# Side-chain swaps in a minibinder against a DUF2384 protein

The target was a DUF2384 domain-containing protein from Oxalobacteraceae: MGAADKSVAERRRTARQGGDGECASFVRLFQAGPQYRIELIREGVAAREVAELSALLAVSKESLMDALGIPRATLNRKVRENRPLPPDESERVLGVKALIGQVQTMVEQSGNAEGFDTLAWLSRWLNTSVPALGGKTPASYLDTVEGQKYIANLLDMTQSGAYA

The starting design was a 66-residue, three-helix minibinder: MKEEAKRILRKMAEYAEEGDFEKFFTAEVEFVMVRMELGEEEKEEVKRFYEEISEPIKEFEEKRRQ

The two are predicted to dock like this:
């Protein structure tokens, strides 16, 4: 691969295309075993990744921080100082990244999904009021690991189709 | 709740006929969530309804495999 080919692919990924290349790291995170995720949690997610993730999901940094239960006062300082989030906040950020990977994996396993934008879809779905959740949004569950597991399980149950 | 599940299944069949994966996928997620709230009798009724309308859904889902 020439440098020009790699540069074009990188620009397409950063243009929020929602294609397989942009979501590859999220898919790897989702498909990895728990020991890999534990290592990332303990290492800590860089605080800058919160803003990067919010941009990918096309939501404000503040909305994502609220959904994840991350206090605003300390985040801006940690970004300026290039510091990681504490393990509990890191786990919740990684959980959202894993949800992206989960949806992308489900979409890749479908034969009809060409052109599907996982990031755009997940952003919309997370913020849609759902009657089965008592009118709450899936995003309202993201501030705890248990809530994230509940949302992940709902998506997982869809993987075998309506009646597999 | 069972009527909501049936309504969603009709939408899934419509989106499958249209080839609209995004709308189909969204409806499918919504269906699973509603189905979890059904009692056993309601689940049986919804399953019978699904079998009546399922052809476009099954054809669409078969394209998910190699």
């Amino acid at each position: 691969m020439g440098a020009a080919d790699k540069s074009v692919a990188e620009r397409r990924r950063t243009a929020r295309q929602g294609g397989d290349g942009e979501c590859a790291s999220f898919v790897r995170l989702f498909q990895a075993g728990p020991q890999y995720r534990i290592e990332l949690i303990r290492e800590g997610v860089a605080a800058r990744e919160v803003a990067e993730l919010s941009a990918l999901l096309a939501v404000s940094k503040e909305s994502l921080m609220d959904a994840l239960g991350i206090p605003r006062a300390t985040l801006n300082r940690k970004v300026r100082e290039n510091r990681p989030l504490p393990p509990d906040e890191s786990e919740r950020v990684l959980g959202v990244k894993a949800l992206i990977g989960q949806v992308q994996t489900m979409v890749e396993q479908s034969g009809n999904a060409e052109g599907f934008d996982t990031l755009a879809w997940l952003s919309r779905w997370l913020n849609t009021s759902v009657p089965a959740l008592g009118g709450k949004t899936p995003a309202s569950y993201l501030d705890t690991v248990e809530g994230q597991k509940y949302i992940a399980n709902l998506l997982d149950m869809t993987q075998s189709g309506a009646y597999a | 709740m069972k009527e909501e599940a049936k309504r969603i299944l009709r939408k899934m069949a419509e989106y499958a006929e249209e080839g609209d994966f995004e709308k189909f996928f969204t409806a499918e997620v919504e269906f699973v969530m509603v189905r979890m709230e059904l009692g056993e009798e309601e689940k049986e009724e919804v399953k019978r309804f699904y079998e009546e309308i399922s052809e476009p859904i099954k054809e669409f889902e078969e394209k998910r495999r190699q």

The target's site comprised a nonpolar surface around Val103, Phe116, Trp121, Trp125 and Leu154, a polar edge at Ser110 and Asn112, and a tail bearing Tyr163. Binder helix 2 lay along it, assisted by helix 3. Below, residues numbered above 100 are the target's, and all others the binder's. Every structure and outcome was computed, not measured.

## V32A and E37K

On helix 2, Val32 rested against Met157 and Thr158, while Glu37 grazed Ala132. Computed binding went up, and both swaps were kept. Ala32 retained its neighbours, and Lys37 hydrogen-bonded to the Ala132 backbone. Reduced crowding or the new bond may have helped.

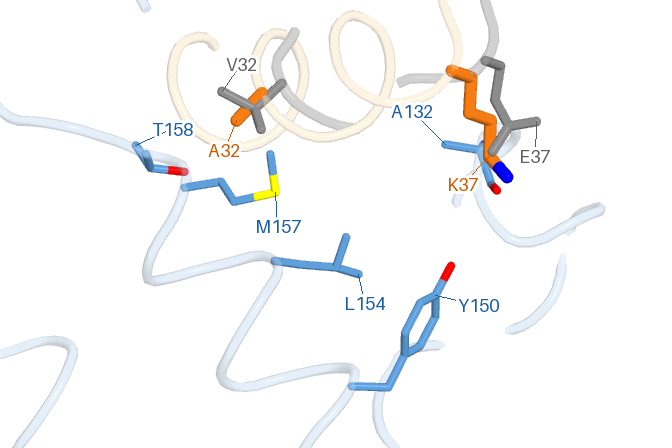
V32A and E37K near Ala132, Met157 and Thr158, with old side chains gray, new ones orange and target residues blue. In every panel, a dashed line is a polar contact in that particular model; only those that persist from model to model count as bonds in the text.

## M33V and V46F

Met33 lay against Val130, Ala132, Leu133 and Leu154; Val46, on helix 3, skimmed Tyr163. This was a far poorer predicted binder than the best design so far. The binder shifted and Val33 missed Val130, suggesting that valine lacked the necessary reach. Phe46 gained no contact.

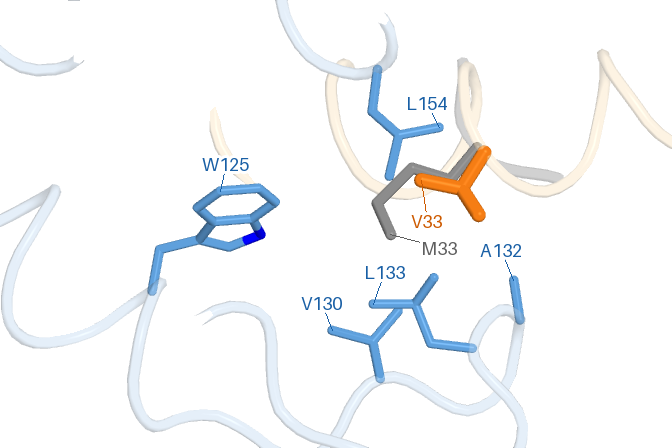
M33V beside Val130, Leu133 and Leu154.

## E22L, F25H and A32R

On helix 2, Glu22 formed a salt bridge with Arg124, Phe25 nestled among Val103, Met106, Val107, Phe116 and Trp121, and Ala32 met Met157 and Thr158. Computed binding went down sharply. The binder could not be placed reliably, but removing a charge pair while putting polar groups on nonpolar surfaces was plausibly costly.

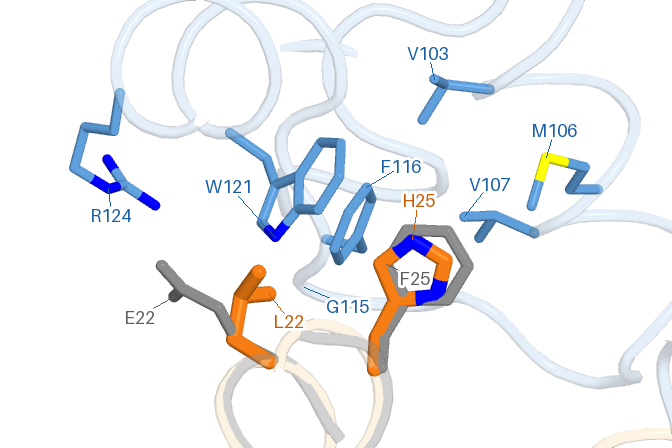
F25H and E22L laid onto the earlier pose, near Phe116, Trp121 and Arg124.

## Y50F and R64E

On helix 3, Tyr50 touched Tyr163 and hydrogen-bonded to the Ala162 backbone; Arg64 bonded to Ser110 and Asn112. The swaps were predicted to diminish binding. In a shifted pose, Phe50 kept only Tyr163 and Glu64 had no lasting partner, so lost hydrogen bonds may have contributed.

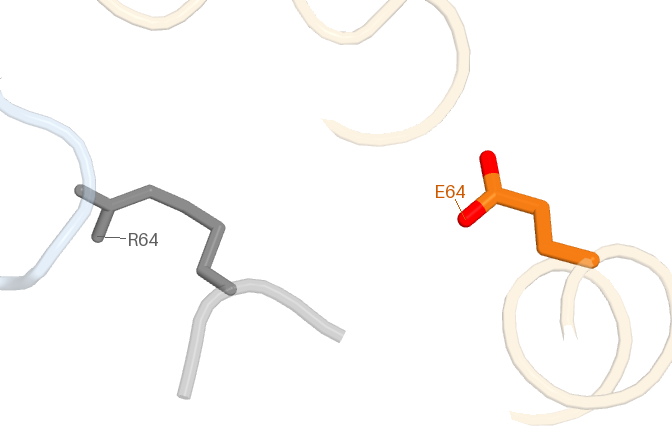
R64E, with the old binder laid onto the new pose and no target residue close enough to draw.

## A13V, R35F and K47R

Ala13, on helix 1, had no stable target contact; Arg35 hydrogen-bonded to Tyr163, which Lys47 also touched. Computed binding went down. Val13 stayed uninvolved, Phe35 lost hold of the tail, and Arg47 bonded to the Ala164 backbone, perhaps an inadequate exchange.

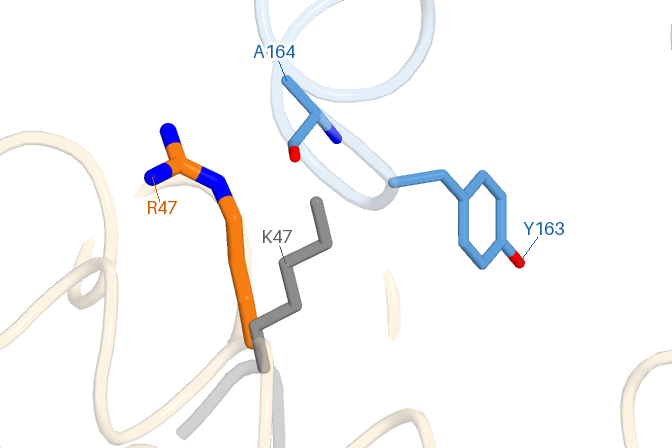
K47R beside Tyr163 and Ala164.

## F25L and K47E

Phe25 filled its nonpolar pocket, and Lys47 leaned on Tyr163 from helix 3. The design was a much poorer predicted binder. The pose moved, Leu25 kept only Met106 and Trp121, and Glu47 merely brushed Ala164. Leucine probably underfilled the pocket.

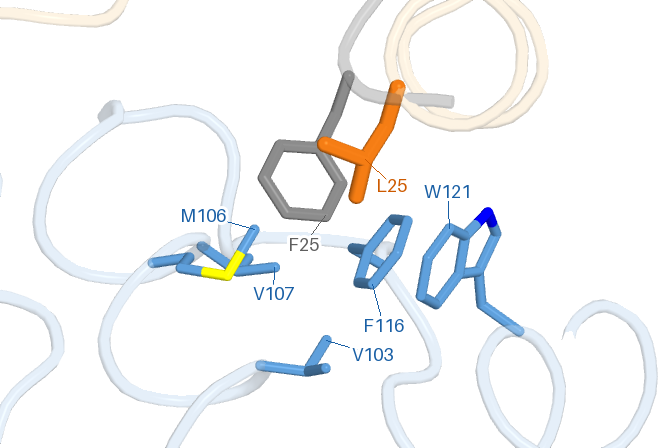
F25L among Val103, Met106, Phe116 and Trp121.

## F25M and R64K

Phe25 reached Val103 in the pocket, while Arg64 bonded to the polar edge. These swaps were predicted to diminish binding greatly. Met25 lost Val103, and Lys64 traded the bonds to Ser110 and Asn112 for a backbone bond with Gly111. A flexible chain may have substituted poorly for the flat ring.

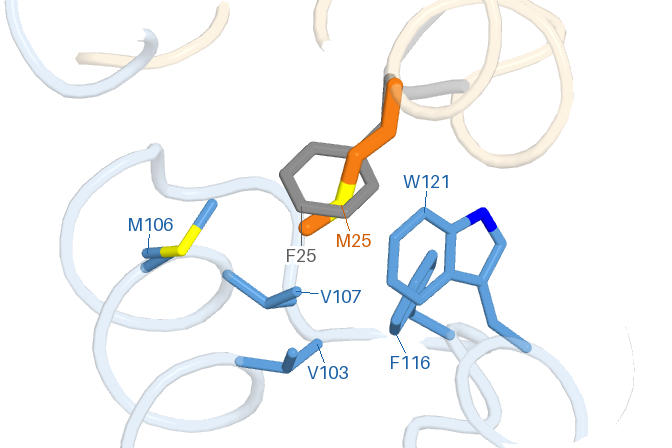
F25M among Val103, Val107, Phe116 and Trp121.

## E28K, M36H and R64A

Glu28 lightly touched Thr158, Gln159 and Gly161, Met36 covered Leu154 and Met157, and Arg64 held the polar edge. Computed binding went up, making this the best design so far. Lys28 settled against Thr158, His36 kept Met157, and Leu9 and Met12 of helix 1 met Tyr163. These gains may have outweighed the hydrogen bonds lost with Ala64, though no swap was isolated.

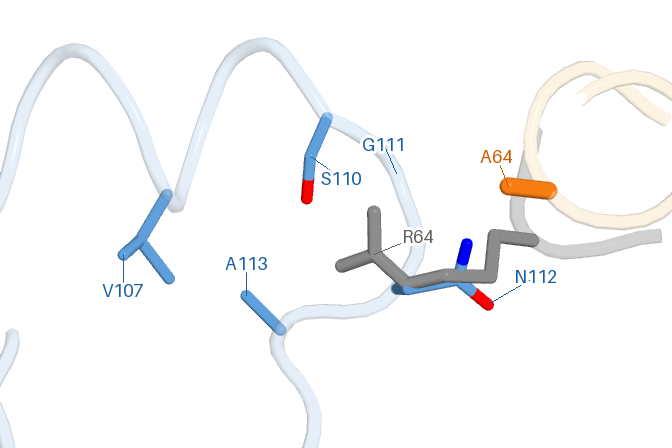
R64A beside Ser110, Gly111 and Asn112.

## M1E and E30L

The terminal Met1 grazed Ala132, and Glu30 on helix 2 had no regular partner. Computed binding was essentially unchanged, and neither swap was kept. Glu1 stayed clear while Leu30 reached Val130, apparently without net benefit.

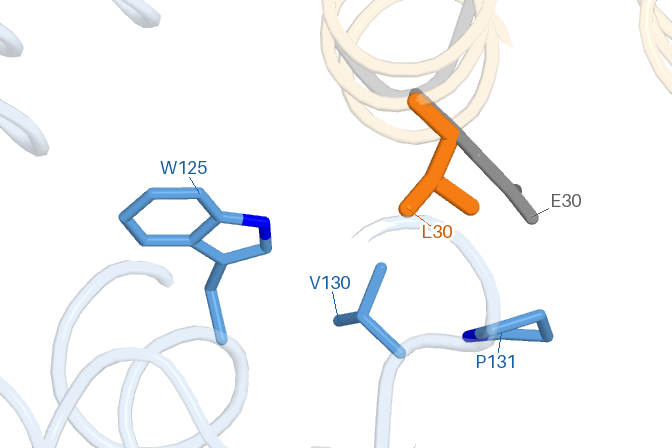
E30L near Trp125, Val130 and Pro131.

## E4D, M12I and T26A

Glu4 skimmed Pro131, Met12 touched Tyr163, and Thr26 hydrogen-bonded to Trp121. The result was a far poorer predicted binder. Asp4 lost contact, Ile12 kept Tyr163, and Ala26 touched Trp121 without bonding to it. The missing threonine hydroxyl was a likely contributor.

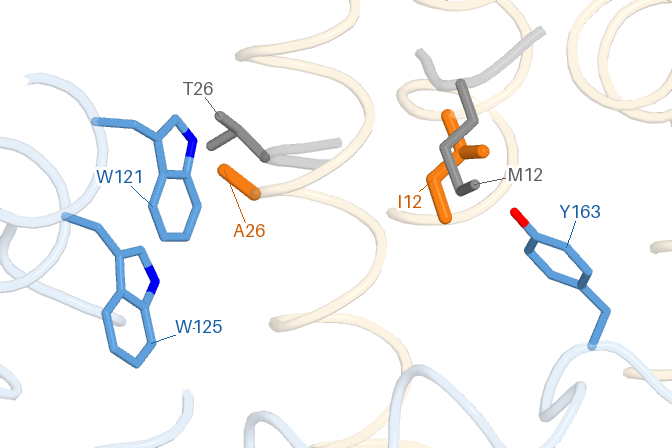
M12I and T26A with Trp121, Trp125 and Tyr163.

## F21Y, M33W and K47E

Phe21 contacted Val107, Ser110, Asn112 and Phe116; Met33 lay among Trp125, Val130, Ala132, Leu133 and Leu154; Lys47 touched Ala164. Computed binding went down. Tyr21 gained a bond to Ser110 and Glu47 kept Ala164, but Trp33 exchanged Trp125 and Val130 for Tyr150, perhaps too bulky to sit where methionine had.

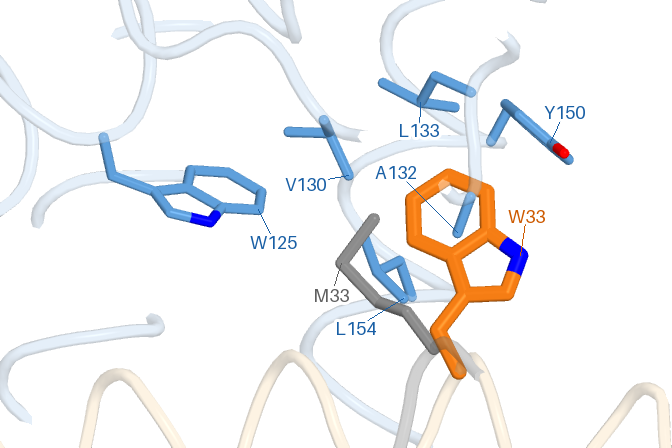
M33W among Trp125, Val130, Leu133 and Tyr150.

## F24L, Y50W and E61D

Around Tyr163, Phe24 made glancing contact, Tyr50 packed closely and Glu61 supplied a hydrogen bond. Predicted binding held about level, and the swaps were not retained. Of these positions, only Trp50 still touched Tyr163, suggesting some tolerance in how the tail was held.

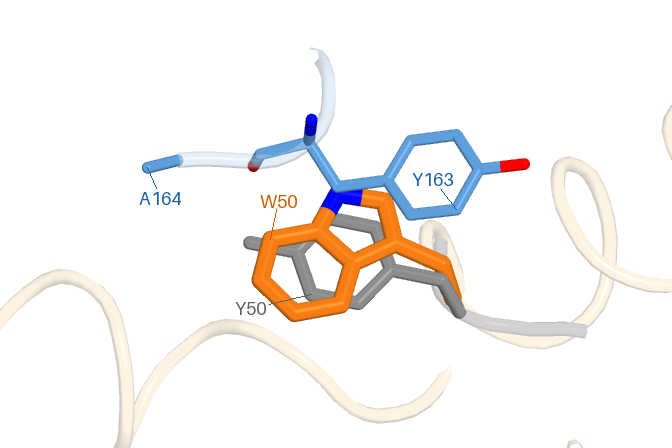
Y50W beside Tyr163 and Ala164.

## V29L and A32V

Midway along helix 2, Val29 faced Trp121, Trp125 and Leu155, and Ala32 faced Met157 and Thr158. Enlarging both was predicted to diminish binding severely. Leu29 added Leu154 and Thr158 and Val32 kept its neighbours, but Phe25 lost Val107 and helix 1 lost Tyr163. Extra central bulk may have disturbed packing elsewhere.

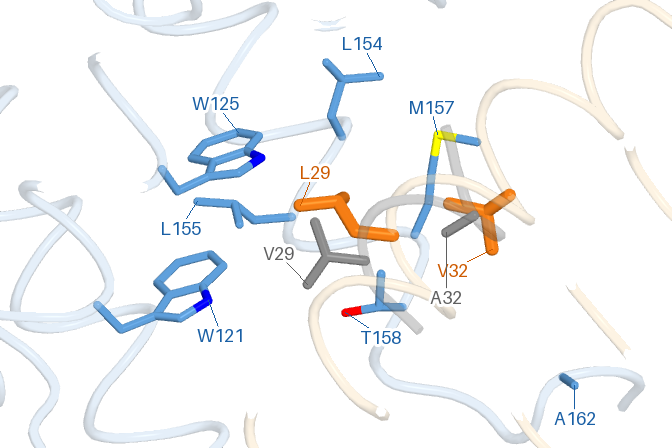
V29L and A32V facing Trp121, Trp125, Met157 and Thr158.

## E30Y and A64R

Glu30 lacked a stable partner, and Ala64 only brushed the polar edge. This better predicted binder became the best design so far. Tyr30 lay against Trp125 and Val130, and the restored Arg64 bonded to Ser110 and Asn112. Either the aromatic packing or the hydrogen bonds could have supplied the gain.

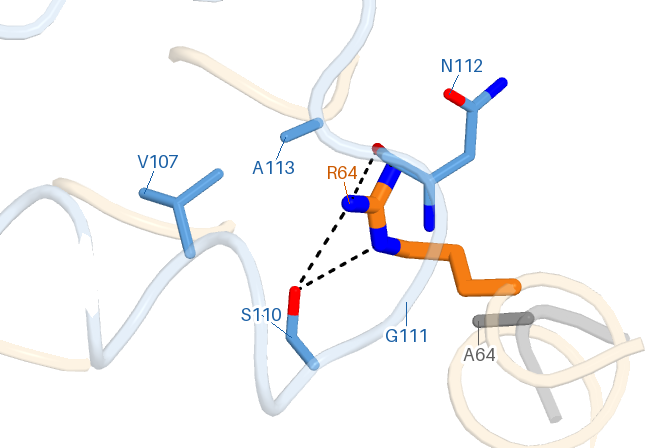
A64R beside Ser110, Gly111 and Asn112.

## R35F and F60Y

Arg35 now hydrogen-bonded to the Ala162 backbone, while Phe60 on helix 3 made no persistent contact. Computed binding scarcely moved, and neither swap was kept. Tyr60 remained unengaged; Phe35 rested on Ala162 and Tyr163, possibly offsetting the lost bond.

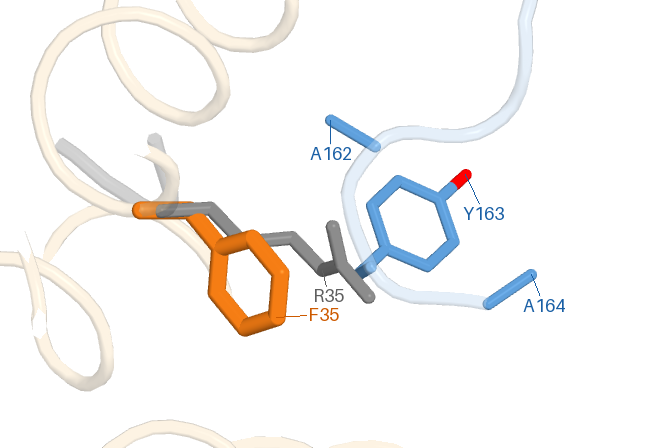
R35F near Ala162, Tyr163 and Ala164.

## R35F and G39S

Arg35 held Ala162, and Gly39, in the loop after helix 2, had no target partner. The pair was predicted to diminish binding. Phe35 touched only Ala162, Ser39 gained nothing, and Arg64 lost its bond to Ser110. Serine may have constrained a turn suited to glycine.

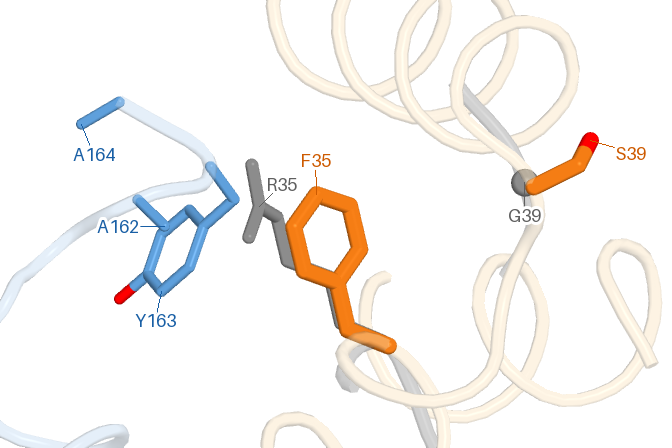
R35F and G39S, with Ala162, Tyr163 and Ala164.

## R7E and R35F

Arg7, on helix 1, had no lasting target contact, while Arg35 bonded to Ala162. Computed binding went down steeply. Glu7 found no partner, Phe35 touched Ala162, and Arg64 lost bonds at the polar edge. The contacts did not explain so large a drop, although the milder R35F results cast suspicion on the charge reversal.

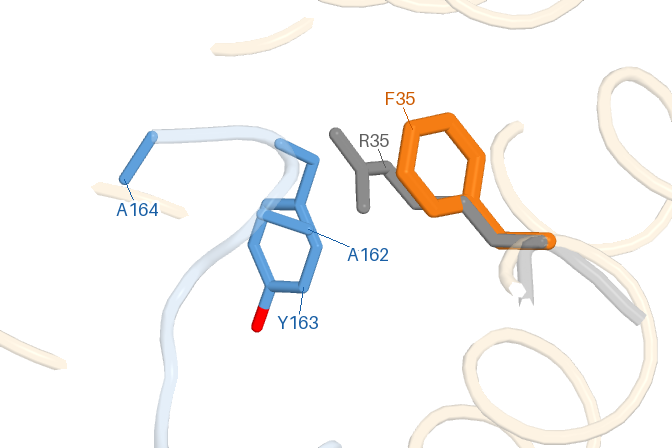
R35F beside target residues Ala162 to Ala164.

## L9Y, H36Y and R65Q

Leu9 touched Tyr163, His36 lay against Leu154 and Met157, and Arg65 skimmed Ser110 and Gly111. This was a much poorer predicted binder. Both tyrosines kept those partners, while Gln65 disengaged. Ala32 lost Met157, and the Lys37–Ala132 and Arg64–Ser110 bonds disappeared, possibly because the larger rings displaced neighbouring contacts.

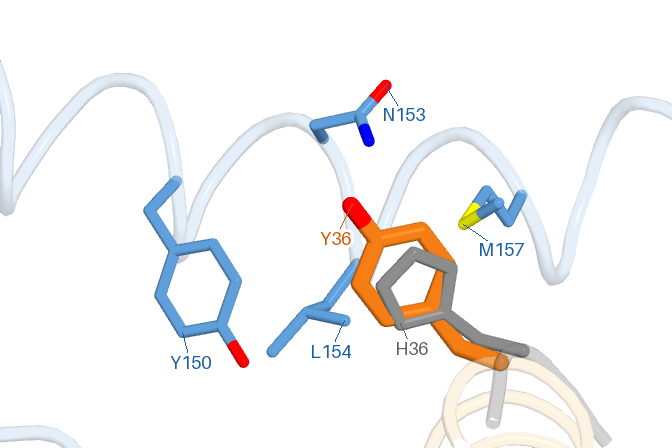
H36Y near Tyr150, Leu154 and Met157.

## The final design and what the target favors

The best design overall came from the E30Y and A64R step and was a far better predicted binder than the start, with a confidently modelled interface. It carried E28K, E30Y, V32A, M36H and E37K, with Arg64 restored.

Its sequence was: MKEEAKRILRKMAEYAEEGDFEKFFTAKVYFAMVRHKLGEEEKEEVKRFYEEISEPIKEFEEKRRQ

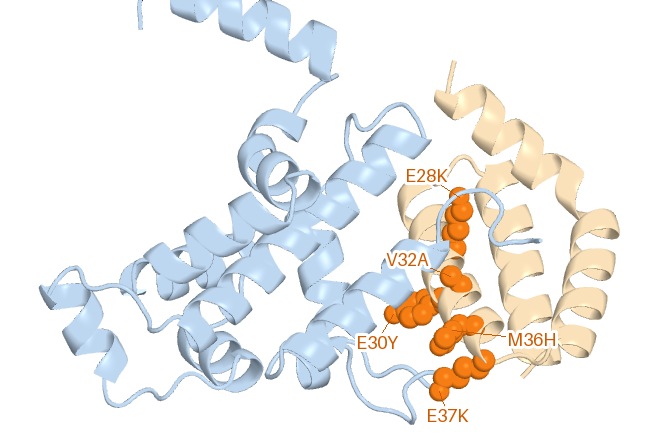
The final complex, with the target pale blue, the binder pale orange and side chains differing from the start as orange spheres.

The predictions favored a closely fitted helix 2: phenylalanines at binder positions 21 and 25 against Val107 and Phe116, compact valine at 29, small alanine at 32, and flexible methionine at 33. Tyr30 extended this surface over Trp125, with Lys28 and His36 alongside. Around it, the favored design paired Glu22 with Arg124, Thr26 with Trp121, Lys37 with Ala132, and Arg64 with the polar edge, though one improved design lacked that arginine. Contacts with Tyr163 appeared more adaptable.

The predictions disfavored designs that replaced Phe25, shortened or enlarged Met33, added bulk at 29 and 32, removed the Thr26 hydroxyl, put tyrosines at 9 and 36, or reversed the charge at 7. Because swaps always came in groups, each preference for a single residue remains an inference.